Target, a DUF2203 domain-containing protein from Gemmatimonadota (possibly a single domain of it): MTKKFSLDEANRMLPLVTRIVRDIIEHYREWQRTVEAFEIAATLNRSDKPTPEAEALQHKAQELARDIQGFVGELTRLGLEFKGFELGLVDFPADVEGRNIFWCWKHGEPEVGYWHDLDAGFNGRQPVDALLQPSIAHHH

Starting design, a 65-residue minibinder: MKLTSREEFVFSVAIIALLEGEFSSLEDARKTVESYLSDPEDVEKVLEAVIEQAKESGLYNKLNQ

Predicted starting complex, target first:
Amino acid sequence: MTKKFSLDEANRMLPLVTRIVRDIIEHYREWQRTVEAFEIAATLNRSDKPTPEAEALQHKAQELARDIQGFVGELTRLGLEFKGFELGLVDFPADVEGRNIFWCWKHGEPEVGYWHDLDAGFNGRQPVDALLQPSIAHHH
Amino acid sequence: MKLTSREEFVFSVAIIALLEGEFSSLEDARKTVESYLSDPEDVEKVLEAVIEQAKESGLYNKLNQ
Repeated sequence: MTKKFSLDEANRMLPLVTRIVRDIIEHYREWQRTVEAFEIAATLNRSDKPTPEAEALQHKAQELARDIQGFVGELTRLGLEFKGFELGLVDFPADVEGRNIFWCWKHGEPEVGYWHDLDAGFNGRQPVDALLQPSIAHHH
Repeated sequence: MKLTSREEFVFSVAIIALLEGEFSSLEDARKTVESYLSDPEDVEKVLEAVIEQAKESGLYNKLNQ
């Protein structure tokens, strides 16, 4: 069942979505550092046996990845699509006059202010103002 | 399929790369798994888990060319 969001619904969800995406990005950055540290430790190890440090880093990376998958899963269960760690993009499925689109939000943006067609993605997104010219007061 | 702790680590690396969009094909995913595991049977076991997760996540098209 694909849930559809109005622009107002998307913006009302944004405080929750922002926290989830912040958790994703923070855990992703720590995961990157942890994997890098593991790879350095493994490269310096001249033995067949992993050191306790390398095993701890491996375990930490697993936990971080589980957390990240869980956070992305939270967005999915809300009916949202997370589109990558670099930009922290979230797409909200929407139907505007029978047209299937996404409301599009990027981590750091103060509101859901863009949309794109299903195939267009971030680079093809357009401001919602052009789509909703008759009214600008949809919050509430 | 039950993964060992080491295989869970390798799975987790591959899954994050998948979510990031690093894989253009199944071969890319295989190379990532092979950088950590040398036994072909272990490689296939982890790769099967990655494929299953990609199907569940709607990302299988990236792995299938």

The site is mostly helical. The target presents aromatic and aliphatic side chains (Tyr28, Trp31, Val35, Phe38, Ala61, Ala65, Ile68, Val72) alongside polar ones (Glu39, Glu55, Gln58, His59, Gln62, Gln69), with Phe85 and Glu86 in a loop. The starting binder meets this surface mainly through its first helix, while its second helix reaches the target's Glu39.

Nothing here is measured: every structure is computed, and every statement about binding rests on a prediction of the interface. Each trial alters the working design, meaning the best one so far, and is compared with it.

## Trial 1: position 5

The first substitution is Ser5 to Asn, in the binder's first helix, where the serine uses its backbone to hydrogen bond with the target's Gln62. By the model, the variant is more likely to bind, and it becomes the working design.

Asn5 keeps the backbone bond and adds hydrogen bonds to the target's Gln58, His59 and Gln62 and to the backbone of Glu55. It also rests against His59. An amide reaches farther than a serine hydroxyl and offers separate donor and acceptor groups, which probably suits this polar patch.

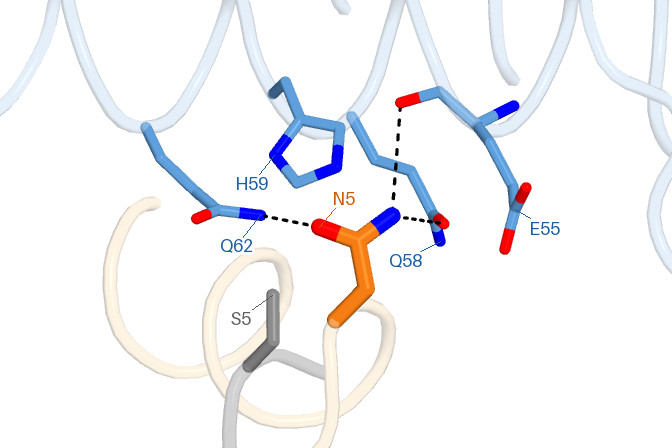
Ser5 to Asn beside the target's Glu55, Gln58, His59 and Gln62, with the old side chain in gray, the new one in orange and target residues in blue. The close-ups each come from a single predicted structure, whose polar contacts are dashed; the discussion ignores those that don't recur across predictions.

## Trial 2: position 19

Binder Leu19, farther along the first helix, lies against the target's Gln69 and Phe85. Changing Leu19 to Tyr is computed to be strongly unfavorable, so leucine stays.

The tyrosine retains both partners and also reaches the target's Val72, while binder Glu20 now sits close to the like-charged target Glu86. The rigid ring may be too bulky here and may shift this end of the helix. Touching more of the target does not guarantee a better fit.

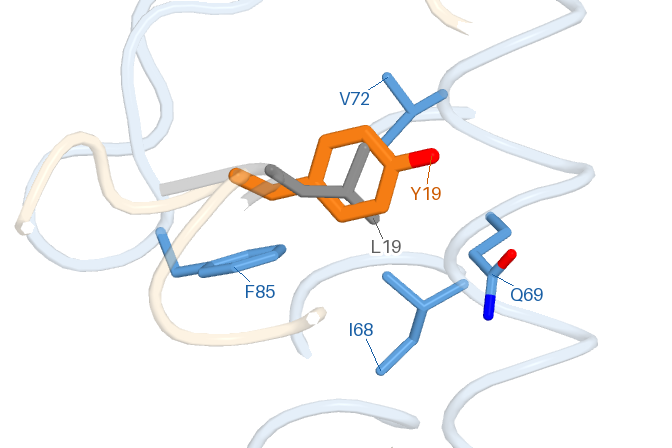
Leu19 to Tyr, shown with the target's Ile68, Gln69, Val72 and Phe85.

## Trial 3: positions 6, 8, 16 and 20

This trial combines Arg6 to Lys, Glu8 to Asp, Ile16 to Asp and Glu20 to Gly, all in the first helix. Arg6 only grazes the target's Phe38 and Gln58, and Glu8 leans on its Gln62. Ile16 nestles among target Tyr28, Trp31, Ala65 and Ile68, while Glu20 hydrogen bonds to Tyr28 and touches Phe85.

The combination is predicted to be highly deleterious and is dropped. The model cannot place this binder on the target with confidence, so there are no new contacts to read. Burying a charge at position 16 is a plausible cause, as is losing the side chain at 20, but the effects cannot be separated.

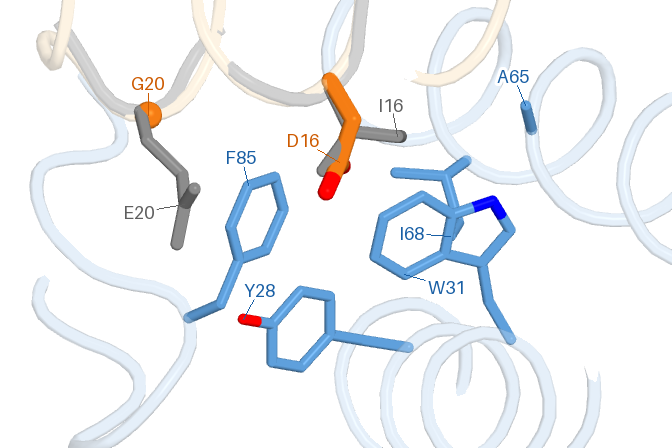
Ile16 to Asp and Glu20 to Gly, laid onto the earlier design's pose, with the target's Tyr28, Trp31, Ala65, Ile68 and Phe85.

## Trial 4: position 8

Glu8 to Asp is now tried alone, shortening a binder side chain that rests on the target's Gln62. The change is expected to hurt, and the working design keeps glutamate.

Asp8 still touches Gln62, so the contacts offer little explanation. Aspartate is a poorer helix former than glutamate and has less carbon chain to lay against a neighbor, either of which could matter.

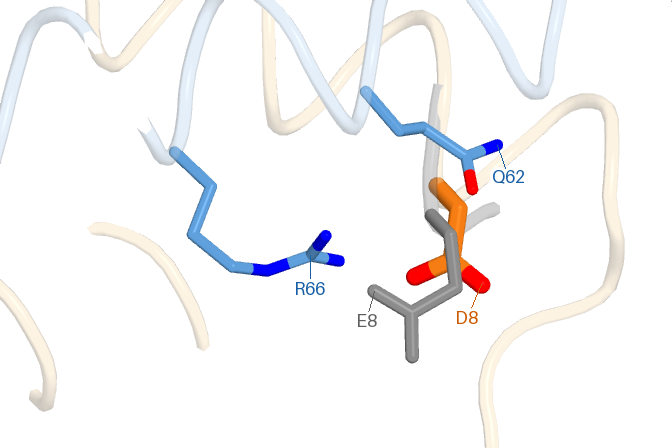
Glu8 to Asp near the target's Gln62 and Arg66.

## Trial 5: position 22

Binder Glu22 sits in the loop after the first helix and makes no lasting contact with the target. Reversing its charge, Glu22 to Lys, is predicted to be beneficial, and the lysine is carried forward.

Lys22 also stays clear of the target, so direct contact does not explain the gain. A better charge balance near the acidic binder Glu20 and target Glu86 is one possibility.

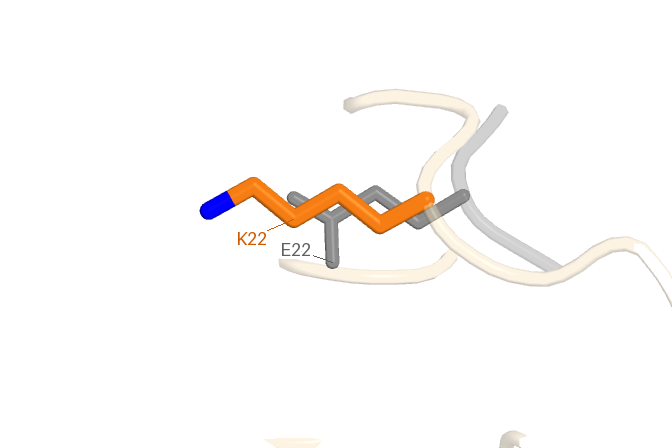
Glu22 to Lys, with no target residue near enough to be drawn.

## Trial 6: position 36

The substitution Tyr36 to Thr falls in the binder's second helix, where the tyrosine hydrogen bonds to the target's Glu39. The model finds this variant less likely to bind, and Tyr36 is retained.

Thr36 has no consistent partner on the target. Although it also carries a hydroxyl, it is presumably too short to reach Glu39. Elsewhere, binder Asn5 settles against the target's His59, evidently without making up the loss.

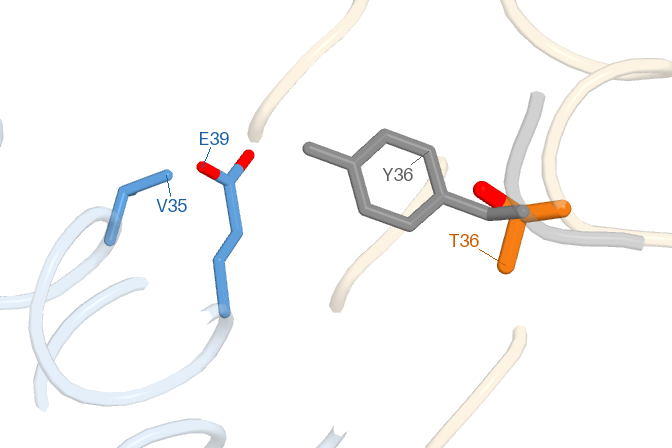
Tyr36 to Thr, shown with the target's Val35 and Glu39.

## Trial 7: positions 9, 19, 20 and 53

Phe9 to Tyr, Leu19 to Phe, Glu20 to Phe and Gln53 to Met are made together. Binder Phe9 sits among the target's Val35, Phe38, Gln58 and Ala61. Leu19 and Glu20 both touch target Phe85, with Leu19 also against Gln69 and Glu20 bonded to Tyr28. Gln53, in the third helix, just brushes target Gln69.

The set is computed to be very unfavorable and is not kept. Tyr9 trades the target's Val35 and Ala61 for Gln62. Phe19 lies against target Ile68, Gln69 and Val72 and forms a backbone hydrogen bond with Gly84. Phe20 meets target Tyr28, Phe82 and Gly84 but cannot bond to the Tyr28 hydroxyl, and Met53 rests on Gln69. Meanwhile, binder Asn5 loses its side-chain bonds to target Gln58 and Gln62, and binder Glu8 leaves Gln62. The added bulk seems to displace the helix, though no single substitution can be blamed.

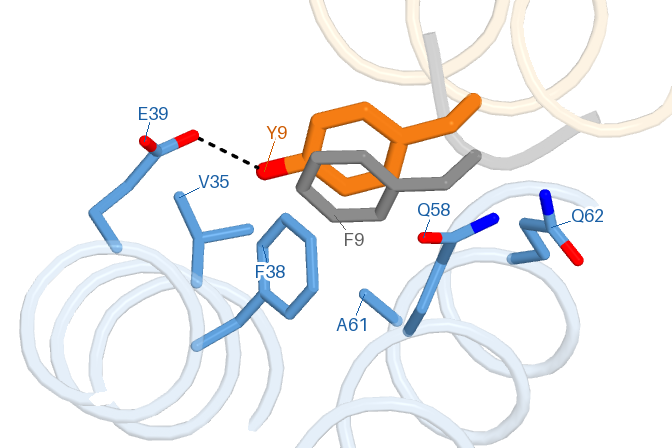
Phe9 to Tyr among the target's Val35, Phe38, Glu39, Gln58, Ala61 and Gln62.

## Trial 8: position 13

Binder Val13, midway along the first helix, lies against the target's Trp31. Val13 to Thr, which swaps a methyl for a hydroxyl, is predicted to be deleterious, so valine remains.

Thr13 still meets Trp31, but binder Glu8 loses touch with target Gln62. Since the two side chains have nearly the same shape, the likely cost is a polar group on an aromatic surface that favors hydrocarbon.

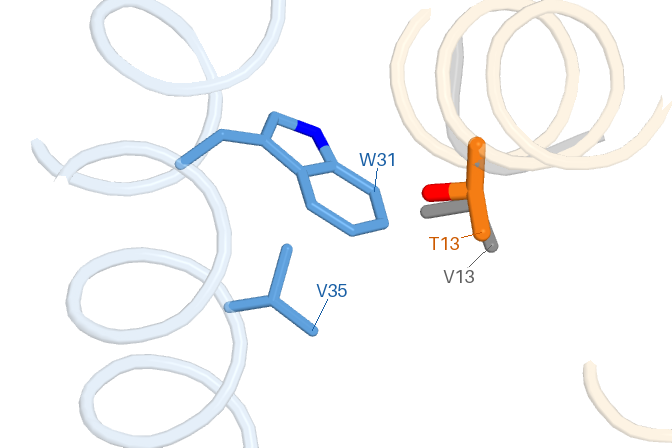
Val13 to Thr beside the target's Trp31 and Val35.

## Trial 9: position 5

Asn5 to Pro replaces a binder side chain that, in the working design, hydrogen bonds to the target's Gln58 and Gln62. This is expected to hurt binding, and asparagine stays.

Pro5 preserves only the backbone bond to Gln62, as the original serine did. Taken together, these residues suggest that the advantage of asparagine lies in the bonds its amide makes.

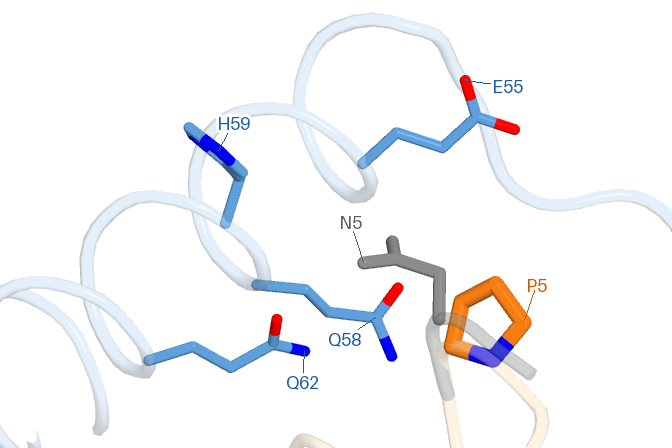
Asn5 to Pro, shown with the target's Glu55, Gln58, His59 and Gln62.

## Trial 10: position 8

Glu8 to Leu removes the charge from a binder residue that leans on the target's Gln62. The substitution is predicted to be neutral, and the working design is left as it is.

Leu8 makes the same contact. With glutamate and leucine about equal and aspartate behind them, this position appears to care more about length or helix preference than about charge.

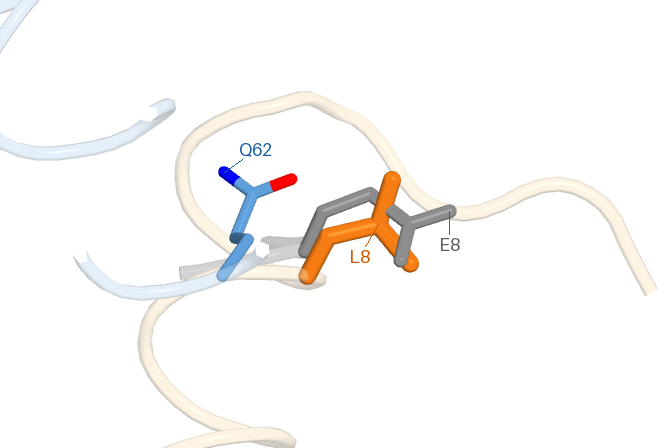
Glu8 to Leu next to the target's Gln62.

## Trial 11: positions 5, 8, 12 and 16

Here the binder receives Asn5 to Ser, Glu8 to Leu, Ser12 to Glu and Ile16 to Thr. Asn5 bonds to the target's Gln58 and Gln62, Glu8 and Ser12 both touch Gln62, and Ile16 fills the space among target Tyr28, Trp31, Ala65 and Ile68.

By the model, the variant is far less likely to bind, and it is discarded. No reliable arrangement of the complex emerges. Leu8 was neutral alone, while Ser5 undoes an earlier gain. Glu12 may crowd the interface and Thr16 may be too small and polar for its pocket, but neither is tested by itself.

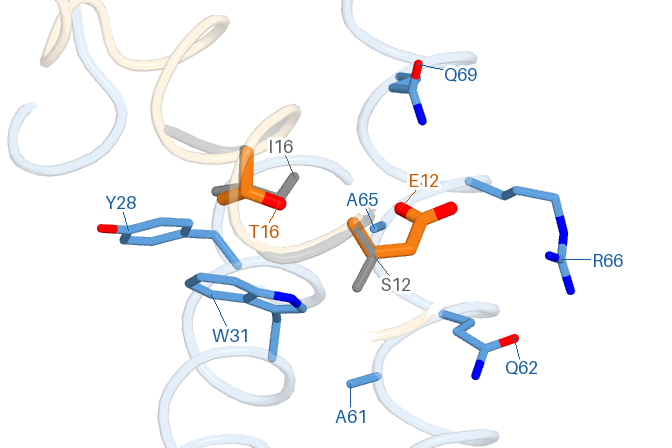
Ile16 to Thr and Ser12 to Glu, laid onto the earlier design's pose, with the target's Tyr28, Trp31, Ala61, Gln62, Ala65, Arg66 and Gln69.

## Trial 12: position 20

Binder Glu20 hydrogen bonds to the target's Tyr28 and lies against both that ring and Phe85. Glu20 to Tyr is expected to hurt badly and is not adopted.

Tyr20 rests on the target's Gly84 and Phe85 and loses Tyr28 altogether. Aromatic surroundings might seem to invite another ring, but the bond between carboxylate and hydroxyl is probably worth more. Phenylalanine also lacked it in trial 7.

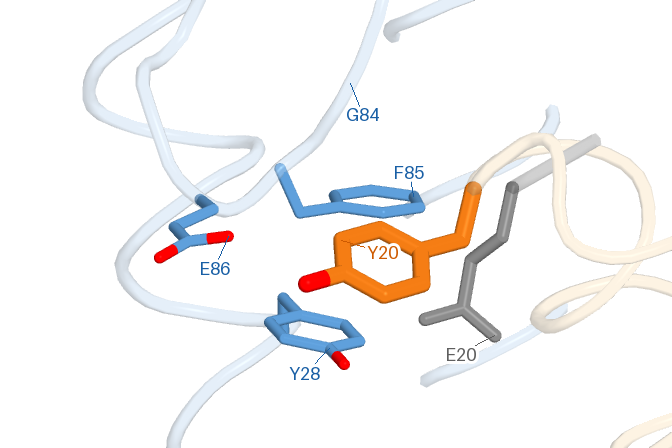
Glu20 to Tyr near the target's Tyr28, Gly84, Phe85 and Glu86.

## Trial 13: positions 6, 10, 35 and 61

This variant carries Arg6 to Lys and Val10 to Ala in the binder's first helix, Ser35 to Arg in its second and Asn61 to His in its fourth. Arg6 skims the target's Gln58, and the others have no persistent contact with the target.

Together they are computed to be favorable, and all four enter the working design. Lys6 still only skims Gln58, and Ala10 and His61 remain out of contact. Arg35 comes just within reach of the target's Glu39, against which binder Tyr36 now also nestles. A positive charge near that glutamate could help, as could alanine's preference for helices, but the credit belongs to the group.

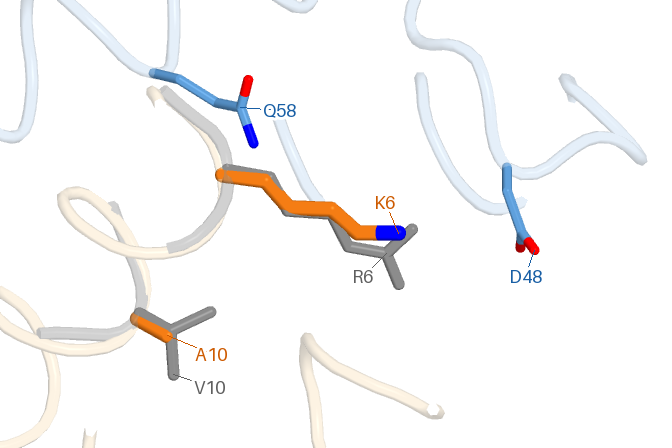
Arg6 to Lys and Val10 to Ala, shown with the target's Asp48 and Gln58.

## Trial 14: positions 9, 15, 19 and 53

The substitutions are Phe9 to Gln, Ile15 to Leu, Leu19 to Ile and Gln53 to Tyr. Binder Phe9 contacts the target's Val35, Phe38, Gln58 and Ala61. Ile15 and Leu19 lie against target Gln69, which Gln53 touches faintly, and Leu19 also meets Phe85.

The model predicts a strongly deleterious effect, and none is kept. Gln9 holds on to target Phe38 and Gln58 but loses Val35 and Ala61. Leu15 and Tyr53 rest on target Gln69, while Ile19 exchanges it for Val72 and keeps Phe85, which binder Ile16 now reaches too. Binder Asn5 loses its side-chain bonds to target Gln58 and Gln62, and binder Ser12 parts from Gln62. Removing the ring at position 9 may loosen this end of the helix, though the other changes could contribute.

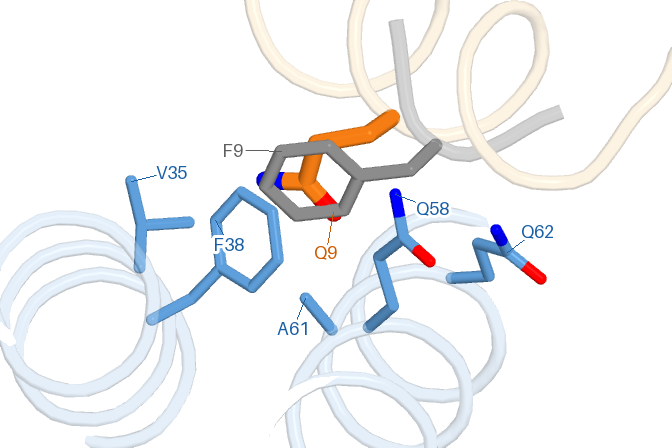
Phe9 to Gln among the target's Val35, Phe38, Gln58, Ala61 and Gln62.

## Trial 15: position 9

Phe9 to Lys is made alone, at the binder position bordered by the target's Val35, Phe38, Gln58 and Ala61. The variant is much less likely to bind, by the model, so phenylalanine stays.

The prediction no longer settles on a trustworthy binding geometry. A flexible, charged side chain is presumably a poor replacement for a flat ring in this largely nonpolar pocket. That one change has such an effect points to Phe9 as an anchor.

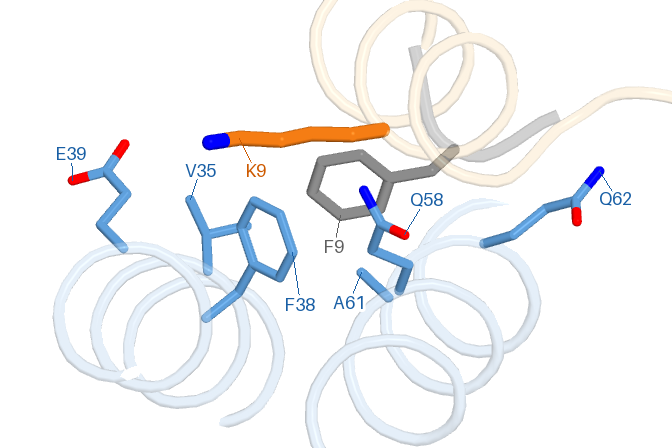
Phe9 to Lys, shown with the target's Val35, Phe38, Glu39, Gln58, Ala61 and Gln62.

## Trial 16: positions 9, 11, 20 and 38

Phe9 to Lys returns, joined by Phe11 to Arg, Glu20 to Ala and Ser38 to Asp. Binder Phe9 occupies the pocket by the target's Phe38. Glu20 bonds to target Tyr28, touches Phe85 and sits near the like-charged Glu86. Neither Phe11 nor the binder's loop residue Ser38 regularly touches the target.

This set is computed to be highly unfavorable and is set aside. Again the binder's placement is too uncertain to interpret. Lys9 alone has the same result, so little can be learned about the other substitutions.

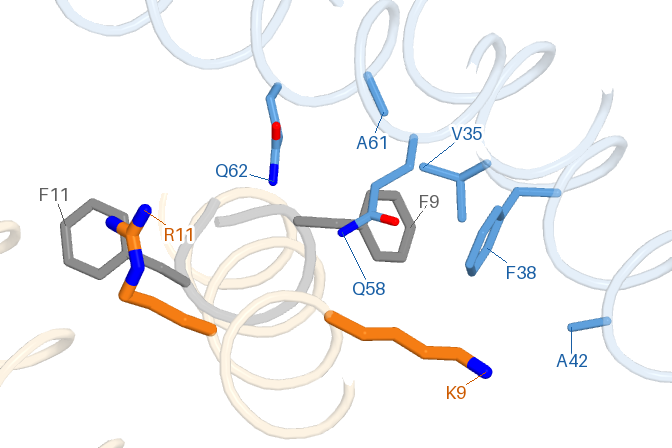
Phe9 to Lys and Phe11 to Arg near the target's Val35, Phe38, Ala42, Gln58, Ala61 and Gln62.

## Trial 17: position 19

Leu19 to Val shortens the binder side chain that spans the target's Gln69 and Phe85. It is expected to hurt, and leucine is retained.

Val19 keeps Phe85 but no longer reaches Gln69. Elsewhere, binder Ile16 picks up target Phe85, and binder Asn5 touches and bonds to target His59. Given the heavier penalty for tyrosine, the position seems to need leucine's intermediate size and its shape.

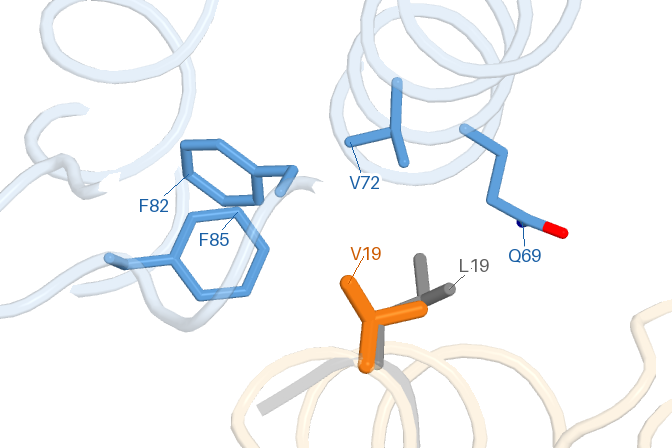
Leu19 to Val beside the target's Gln69, Val72, Phe82 and Phe85.

## What the target wants

The best design overall comes from trial 13: MKLTNKEEFAFSVAIIALLEGKFSSLEDARKTVERYLSDPEDVEKVLEAVIEQAKESGLYHKLNQ

It differs from the start by Ser5 to Asn, Arg6 to Lys, Val10 to Ala, Glu22 to Lys, Ser35 to Arg and Asn61 to His. The model rates it far more likely to bind than the starting design and is confident of its interface.

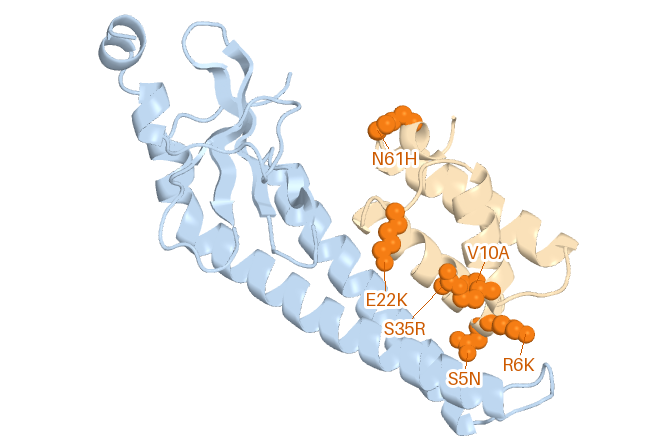
The final complex, with the target in pale blue, the binder in pale orange and the side chains that differ from the start as orange spheres.

The predictions favor a helix with a closely fitted nonpolar face. On the binder, that means Phe9 in the pocket by the target's Val35, Phe38 and Ala61, Val13 against target Trp31, and Leu19 between target Gln69 and Phe85. Binder Ile16 fills the space among target Tyr28, Trp31, Ala65 and Ile68, with Ile15 and Ser12 touching Gln69 and Gln62, although these three binder positions were changed only in combinations.

Around that face, the predictions favor polar groups that reach their partners: an amide at binder position 5 for the target's Gln58 and Gln62, glutamate at 20 for target Tyr28, and tyrosine at 36 for target Glu39. Binder position 8 accepts glutamate or leucine. Lysine is favored at 22 despite making no contact, and the changes at 6, 10, 35 and 61 are supported only as a set.

The changes to avoid on the binder, by the same predictions, are charge at 9, added polarity at 13 and probably 16, a ring at 19 or 20, shorter side chains at 8, 19 or 36, and loss of the amide at 5.